Interviewer: The target is ACP S-malonyltransferase from Chloroflexota: MQVILSDHNCEGHAKAIFDVLLYDGTWLQLVPMQMRWFRDIKLSTKAKDEEVWQLCQNRGYILLTGNRTANDKNESLEMAIRRLVTPDSLPVLTIGNLQRVLADPIYCRACGERLAEIVDELYKYRGITRLYIP

The starting minibinder is: NNMTPRQRRQAAAYKRQAPRALARLGGPVRRQLERLLGAMADDMGPIMLKRVVRMIKHEPELLAAILERQHRKRQ

The predicted pose of the binder on its target:
């Protein structure tokens, strides 16, 4: 079963997105996955981005975050990923617009369906460093 | 209509690909899936239907069990 780890800064957004898949009872039977939060794995909210990324790779987790590299100046994570990535690495999924996740049900549904699509076709996305959703 | 161009392409892809994938299956599981998809596919979105086509190709018996369970729950 694929685990999605929510970044601590977007737990409410990650929950809203995952609830799209929970609401339709067929989704999680067709594409099994579960959401986990930093508290579930006793991960400090002060953990460095590289440490979180490496933990996700080691445990087979897909990291879901709200940070965007171009606008968030999250270059330390991008540099770490580019240095450490392998052809088998799991992508980091980034929510393109956090405000719209909570404000726009159509946008939120698109995020949830894209999450399911990526998990279903994960072999296509291994080795890719970052994917924006929806 | 209410679908985006991407959604229309995905729905059209299902209509082409599902019959071809089903035609490669053995009789009992093929007939079961044809019945279940005939009853249920119109209520599925295009991304879910893409997953369904892949399961017809790779895990048709599991798909039939999932759809049978979901179909019975809605009755």
């Amino acid at each position: 079963m694929q685990v999605i780890l929510s970044d601590h800064n977007c737990e409410g957004h990650a929950k809203a997105i995952f609830d799209v898949l929970l609401y339709d009872g067929t989704w999680l039977q067709l594409v099994p996955m579960q959401m986990r939060w930093f508290r579930d794995i006793k991960l400090s909210t002060k953990a460095k981005d590289e440490e979180v990324w490496q933990l996700c790779q080691n445990r087979g987790y897909i990291l879901l975050t709200g940070n965007r590299t171009a606008n968030d100046k999250n270059e330390s994570l991008e540099m770490a990923i580019r240095r450490l990535v392998t052809p088998d690495s799991l992508p980091v999924l980034t929510i393109g617009n956090l405000q719209r996740v909570l404000a726009d049900p159509i946008y939120c549904r698109a995020c949830g369906e894209r999450l399911a699509e990526i998990v279903d076709e994960l072999y296509k996305y291994r080795g890719i460093t970052r994917l924006y959703i929806p | 209509n209410n679908m985006t161009p991407r959604q229309r392409r995905q729905a059209a892809a299902y209509k082409r690909q599902a019959p071809r994938a089903l035609a490669r299956l053995g009789g009992p599981v093929r007939r079961q899936l044809e019945r279940l998809l005939g009853a249920m596919a119109d209520d599925m979105g295009p991304i879910m239907l893409k997953r369904v086509v892949r399961m017809i190709k790779h895990e048709p018996e599991l798909l039939a069990a999932i759809l049978e369970r979901q179909h019975r729950k809605r009755q």

Designer: All structures and binding outcomes here are computed predictions, not measurements.

Interviewer: The starting design is our reference. Its Arg6 forms a salt bridge with target Glu117, Met55 and Ile66 touch target Leu30, and Gln70 hydrogen-bonds to target Thr26. What do R6Y, M55L, I66L and Q70D together do to affinity?

Designer: They sharply reduce predicted affinity, and the variant has no reliable placement on the target. Lost polar contacts or reshaped hydrophobic ones could be responsible.

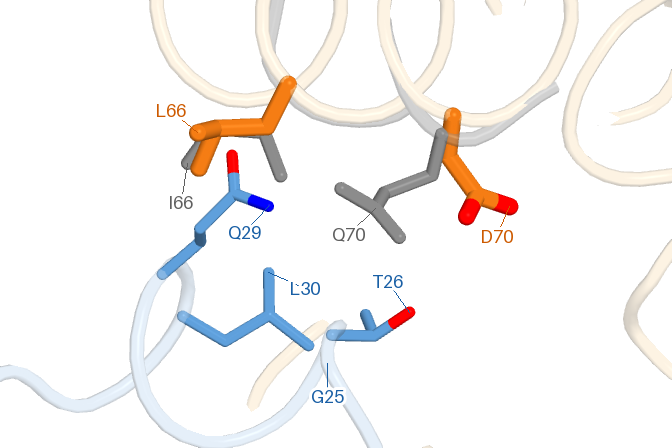
Q70D and I66L overlaid on the reference pose near target Thr26, Gln29 and Leu30, with old side chains gray, new ones orange and target residues blue. Here and below, any dashes link polar atoms that lie close in one sampled model; the text counts only contacts that most of the models share.

Interviewer: Binder Ile47, in helix 3, rests against target Trp27, Glu113 and Glu117. Is I47L likely to harm binding?

Designer: Yes, it is predicted to be very harmful. Leucine meets the same residues, while binder Lys50 now sits near target Lys124, a like charge. The contacts don't clearly explain so large a loss.

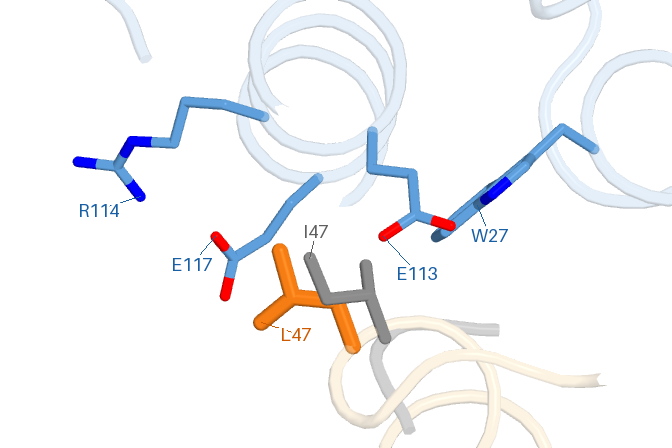
I47L beside target Trp27, Glu113 and Glu117.

Interviewer: Binder Met48 lies against target Thr26, Trp27 and Leu30, and binder Arg54 holds target Asp120 by a salt bridge and a backbone hydrogen bond. Do M48L and R54H tend to improve or spoil binding?

Designer: They spoil predicted binding badly, leaving the pose uncertain. Histidine is shorter and mostly uncharged, so it probably cannot keep the salt bridge, though the leucine may also fit poorly.

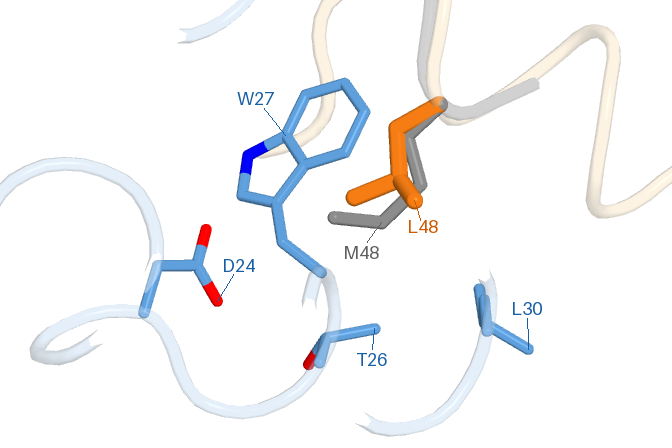
M48L beside target Thr26, Trp27 and Leu30.

Interviewer: Binder Ile47 and Met48 both contact target Trp27. Is the binder worse than the reference after I47N and M48W?

Designer: Yes, it is predicted to bind far worse, with no dependable complex. A polar asparagine next to a bulky tryptophan may disrupt the hydrophobic fit.

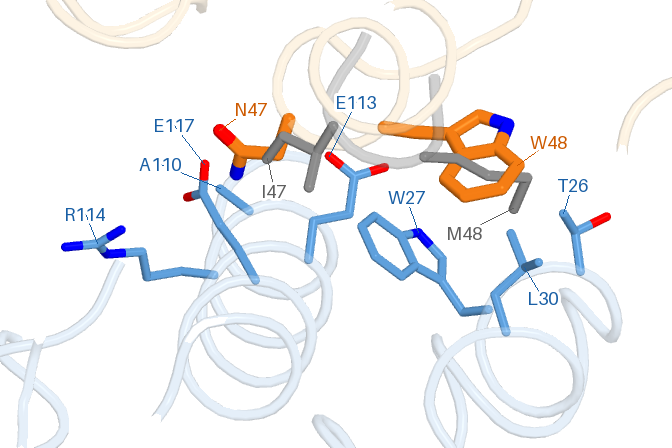
M48W and I47N near target Trp27, Leu30 and Glu113.

Interviewer: Binder Ile66, in helix 4, leans on target Gln29 and Leu30. Is the interaction likely to be reinforced by I66T?

Designer: No, the modelled interaction is severely undermined, and this edit alone makes the placement unreliable. Threonine is smaller and more polar, which suggests that Leu30 needs hydrophobic cover from this position.

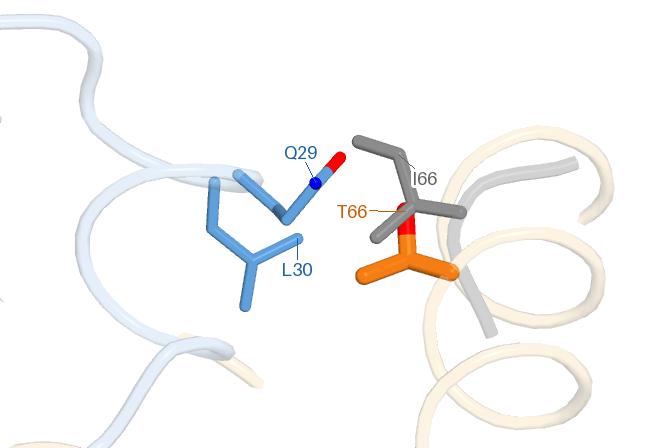
I66T beside target Gln29 and Leu30.

Interviewer: Binder Met48 and Gln70 meet target Thr26, while Val52 grazes target Leu30 and Arg74 grazes target Asp24 and Thr26. What do M48F, V52A, Q70S and R74E do to affinity?

Designer: They greatly reduce computed affinity, and no clear pose emerges. A rigid ring may not fit where methionine does, and glutamate could repel Asp24, but the effects can't be separated.

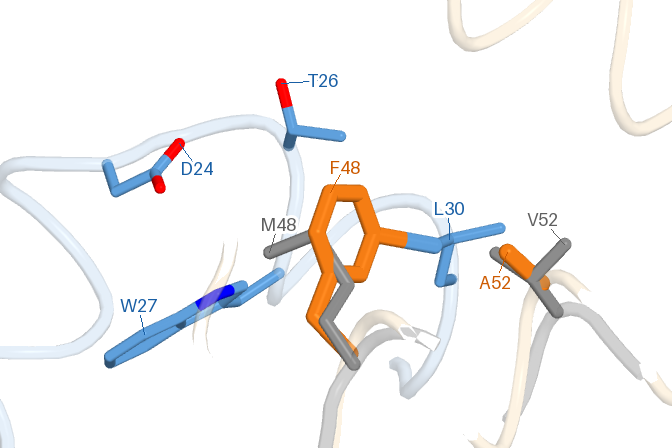
M48F and V52A near target Asp24, Thr26, Trp27 and Leu30.

Interviewer: Binder Gly27 and Ala41, in helix 2, make no lasting contact with the target. Are G27R and A41V likely to be harmful?

Designer: Yes, the predicted harm is large. Neither new residue engages the target. Elsewhere, binder Arg6 leaves target Glu117 and Arg114, binder Gln70 loses its hydrogen bond to target Thr26, and binder Lys50 approaches target Lys124. The larger side chains may disturb the binder's own fold, but the cause is unclear.

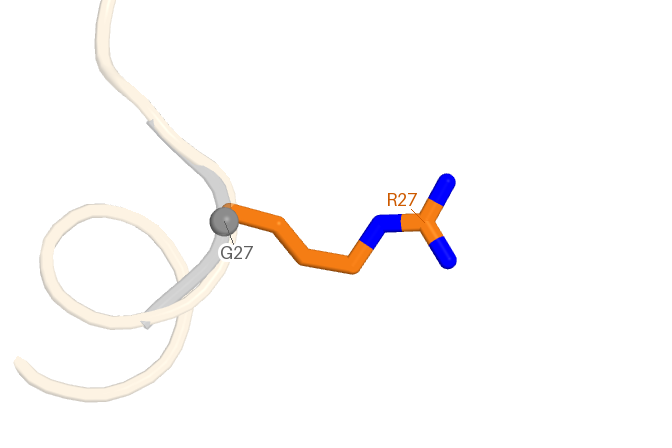
G27R with the reference overlaid on the variant's pose, and no target residue near enough to draw.

Interviewer: Binder Lys50 forms salt bridges with target Glu117 and Glu121. Met55 touches target Leu30, Arg69 brushes target Gln29, and Gln70 bonds to target Thr26. Do K50R, M55L, R69H and Q70S improve or spoil binding?

Designer: They are expected to spoil it severely, and the new contacts can't be trusted. M55L and Q70S each appear in an earlier losing variant, but neither is isolated.

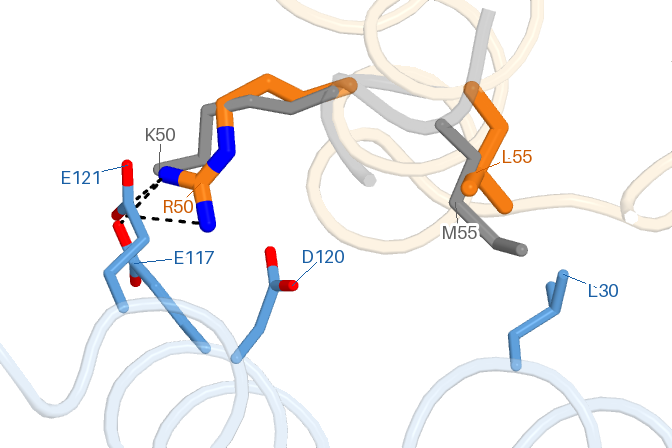
K50R and M55L near target Leu30, Glu117 and Glu121.

Interviewer: Binder Arg6 pairs with target Glu117, while binder Met48, Gln70 and, faintly, Arg74 touch target Thr26. Is the binder worse after R6N, M48R, Q70N and R74Q?

Designer: Yes, far worse in the prediction. Arg48 keeps contact with target Trp27 and Leu30, forms a salt bridge with target Asp24 and hydrogen-bonds to Thr26. Asn70 touches Thr26 without a hydrogen bond, and Asn6 and Gln74 are disengaged. Placing a charge against a hydrophobic patch may cost more than the new bonds return.

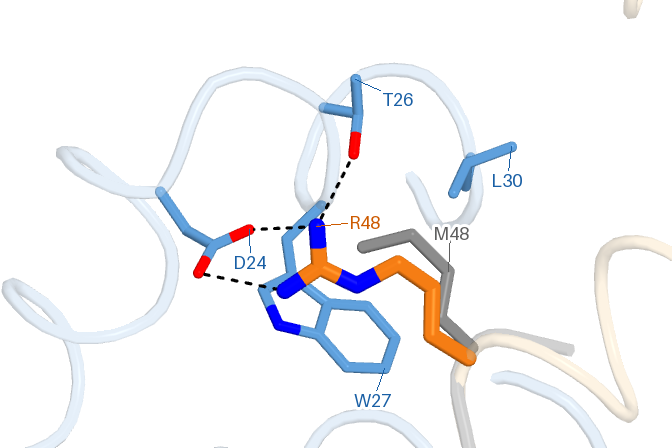
M48R beside target Asp24, Thr26, Trp27 and Leu30.

Interviewer: Binder Gln10 skims target Glu117. Binder Arg51 lies along target Leu30, Val31 and Asp120, bonding to the Leu30 backbone and pairing with Asp120. Are Q10E and R51K likely to reinforce the interaction?

Designer: No, they are predicted to undermine it greatly. The binder sits differently, with Glu10 off the target and Lys51 against target Trp27, still paired with Asp120. Keeping the charge apparently isn't enough, perhaps because position 51 lets go of Leu30 and Val31.

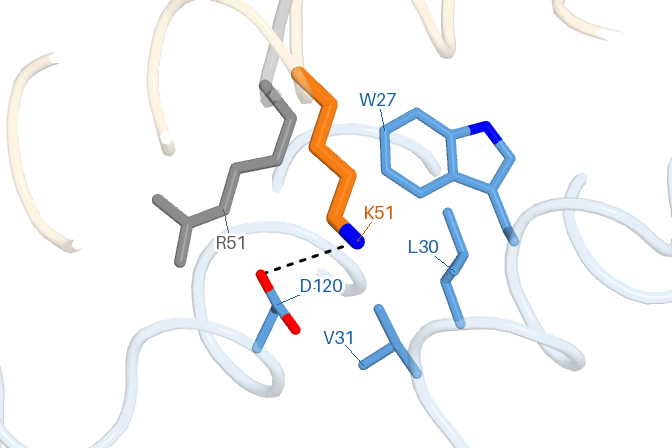
R51K near target Trp27, Leu30, Val31 and Asp120, with the reference overlaid on the variant's pose.

Interviewer: Binder Arg54 pairs with target Asp120. Binder Ile66 covers target Leu30 and Gln29, with glancing help from Val52 and Arg69. What do V52T, R54L, I66L and R69N do to affinity?

Designer: Predicted affinity falls steeply, with no trustworthy pose. Leucine cannot form the salt bridge to Asp120, which is one plausible cause among several.

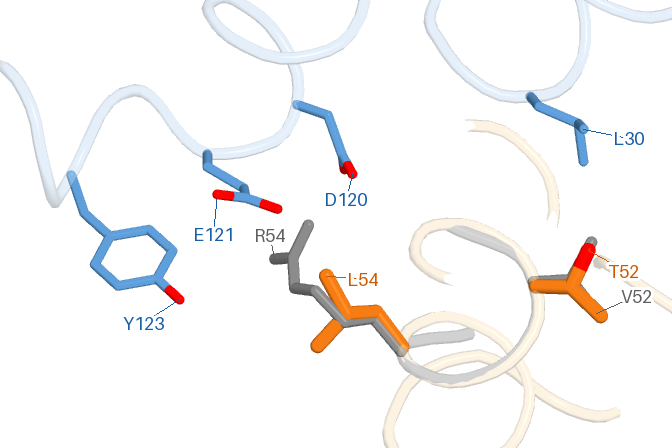
R54L and V52T overlaid on the reference pose near target Leu30 and Asp120.

Interviewer: Binder Pro28, in helix 2, has no regular contact with the target. Is P28R likely to be harmful?

Designer: No, it is predicted to be beneficial, and this variant becomes the reference. Arg28 stays off the target too. Binder Arg6 leaves target Glu117 and Arg114, and binder Gln70 loses its hydrogen bond to target Thr26, so those interactions look dispensable. Contacts don't explain the gain, though removing proline may steady the helix.

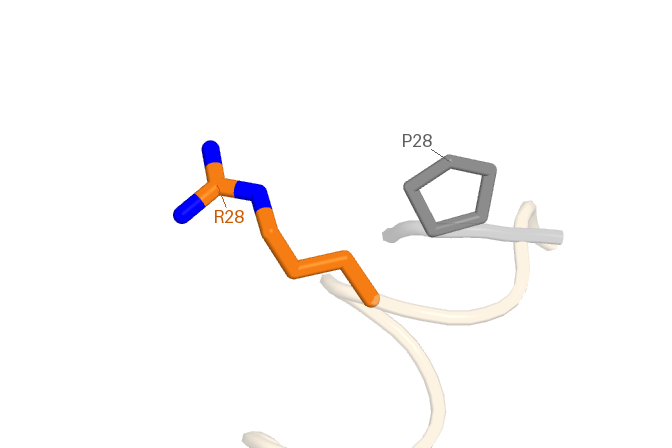
P28R, with no target residue near enough to draw.

Interviewer: Binder Ile47 still rests on target Trp27, Glu113 and Glu117. Binder Arg51 touches target Val31 and keeps its bonds to target Leu30 and Asp120. Do I47A and R51I improve or spoil binding?

Designer: They improve predicted binding, and both join P28R in the reference. Ala47 only brushes Trp27 and Glu113. Ile51 gives up the polar bonds but nestles against Leu30, Val31 and Asp120, while binder Arg54 trades its backbone hydrogen bond for packing against Asp120. Isoleucine probably suits this hydrophobic patch, and alanine may give it room to settle, but neither earns the credit alone.

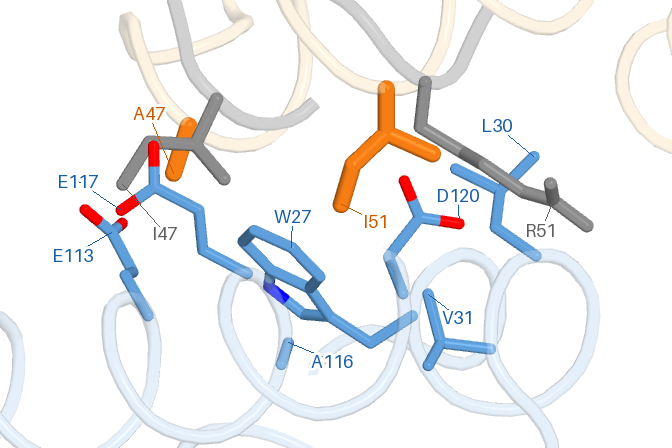
R51I and I47A near target Trp27, Leu30, Val31, Glu113 and Asp120.

Interviewer: Binder Ala47 and Ile51 sit as you describe, Ile66 covers target Gln29 and Leu30, and Lys73 just reaches Gln29. Is the binder worse after A47R, I51V, I66K and K73R?

Designer: Yes, it is predicted to bind worse. Arg47 gains a salt bridge with target Glu117 but presses close to the like-charged target Arg114. Val51 touches target Trp27 and loses target Val31. Lys66 bonds to the Gln29 backbone but leaves Leu30, and Arg73 remains marginal. Thinner hydrophobic cover may outweigh the new polar bonds.

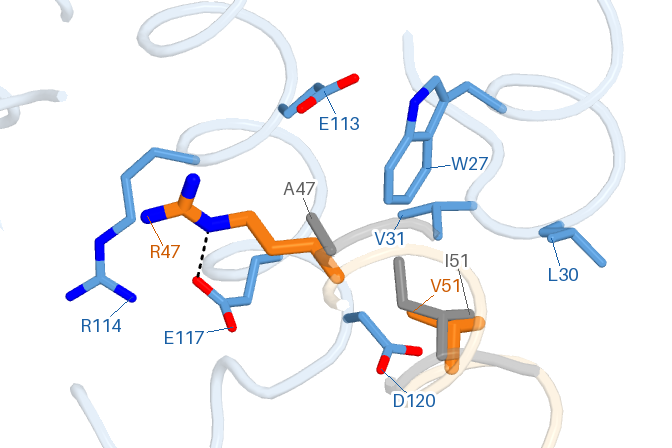
I51V and A47R near target Trp27, Val31, Arg114 and Glu117.

Interviewer: In the reference, binder Arg69 hydrogen-bonds to target Gln29, while Ala13, Pro19 and Leu62 lie outside the interface. Are A13R, P19A, L62K and R69Y likely to reinforce the interaction?

Designer: Yes, the modelled interaction is reinforced, and all four enter the reference. Tyr69 only grazes Gln29, and the other three stay off the target. However, binder Ile51 now reaches target Trp27, and binder Gln70 hydrogen-bonds to Gln29. The benefit may be indirect, perhaps through a steadier helix 1 without its proline.

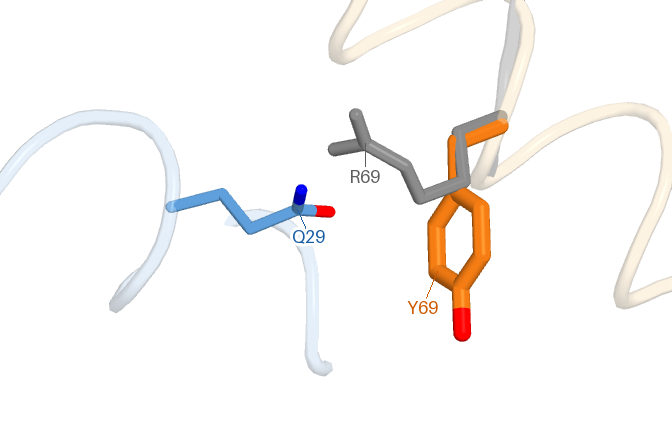
R69Y beside target Gln29.

Interviewer: Binder Met48 covers target Thr26, Trp27 and Leu30, and Arg54 pairs with target Asp120. Binder Gln70 meets target Gly25, Thr26 and Gln29, while Arg74 is free. What do M48H, R54M, Q70M and R74M do to affinity?

Designer: They cut expected affinity drastically, and the binder finds no convincing position. Methionine can replace neither Arg54's charge nor Gln70's amide, and histidine is more polar than Met48, so several contacts may suffer together.

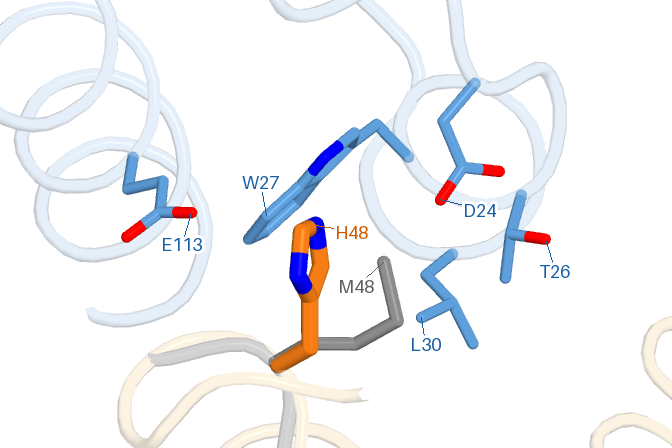
M48H overlaid on the reference pose near target Thr26, Trp27 and Leu30.

Interviewer: Binder Ile51 sits among target Trp27, Leu30, Val31, Ala116 and Asp120, with Arg54 also on Asp120. Binder Ala47 skims target Trp27 and Glu113, and Tyr69 skims target Gln29. Are A47G, I51V, R54Q and Y69W likely to be harmful?

Designer: Yes, very harmful by prediction, and the pose is unresolved. Glycine may loosen helix 3, valine fills less space, and glutamine lacks the charge for Asp120. Any of these could contribute.

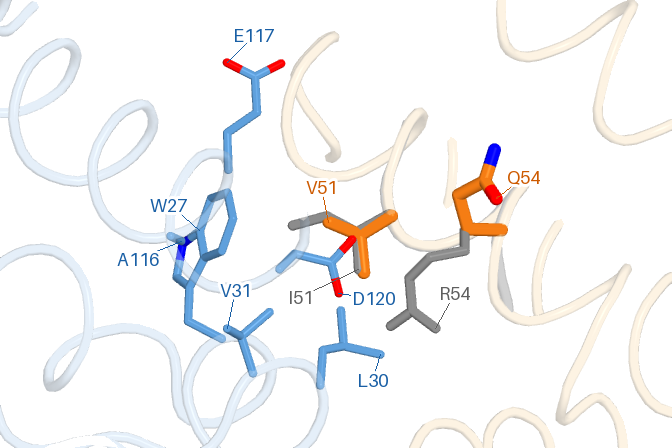
I51V and R54Q overlaid on the reference pose near target Trp27, Leu30, Val31 and Asp120.

Interviewer: Which design comes out best overall?

Designer: The one carrying A13R, P19A, P28R, I47A, R51I, L62K and R69Y. It is predicted to bind far better than the start, with a confidently modelled interface.

Its sequence is: NNMTPRQRRQAARYKRQAARALARLGGRVRRQLERLLGAMADDMGPAMLKIVVRMIKHEPEKLAAILEYQHRKRQ

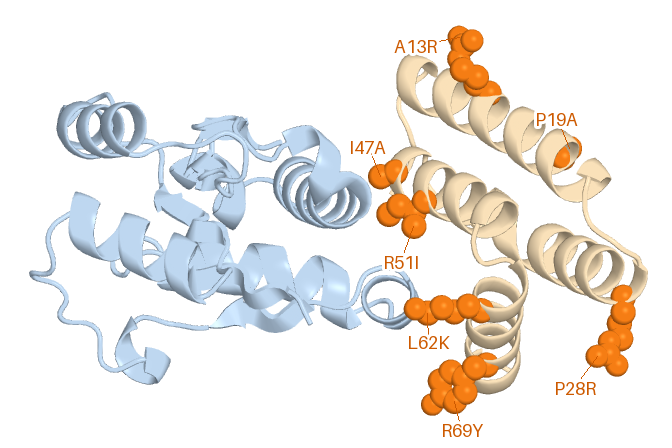
The whole final complex, with the target pale blue, the binder pale orange and side chains that differ from the start as orange spheres.

Interviewer: What does this target want from a binder?

Designer: The predictions favor hydrophobic cover over target Trp27, Leu30 and Val31, supplied by binder Met48, Ile51 and Met55 in helix 3 and Ile66 in helix 4. Isoleucine at 51 is favored together with a small alanine at 47.

Beside that patch, they favor positive charges facing the target's acids: binder Lys50 for Glu117 and Glu121, and binder Arg54 for Asp120. At another edge, binder Gln70 offers a hydrogen bond to target Gln29. Positions outside the interface also seem to matter, since two of the improved variants replace a helical proline.

The predictions argue against threonine at binder position 66, leucine at 47 in the starting context, and enlarging 27 and 41 together. Every variant that replaces Met48 or Arg54 also fares far worse, although always with other edits present. Extra salt bridges don't appear to compensate for disturbing the hydrophobic center.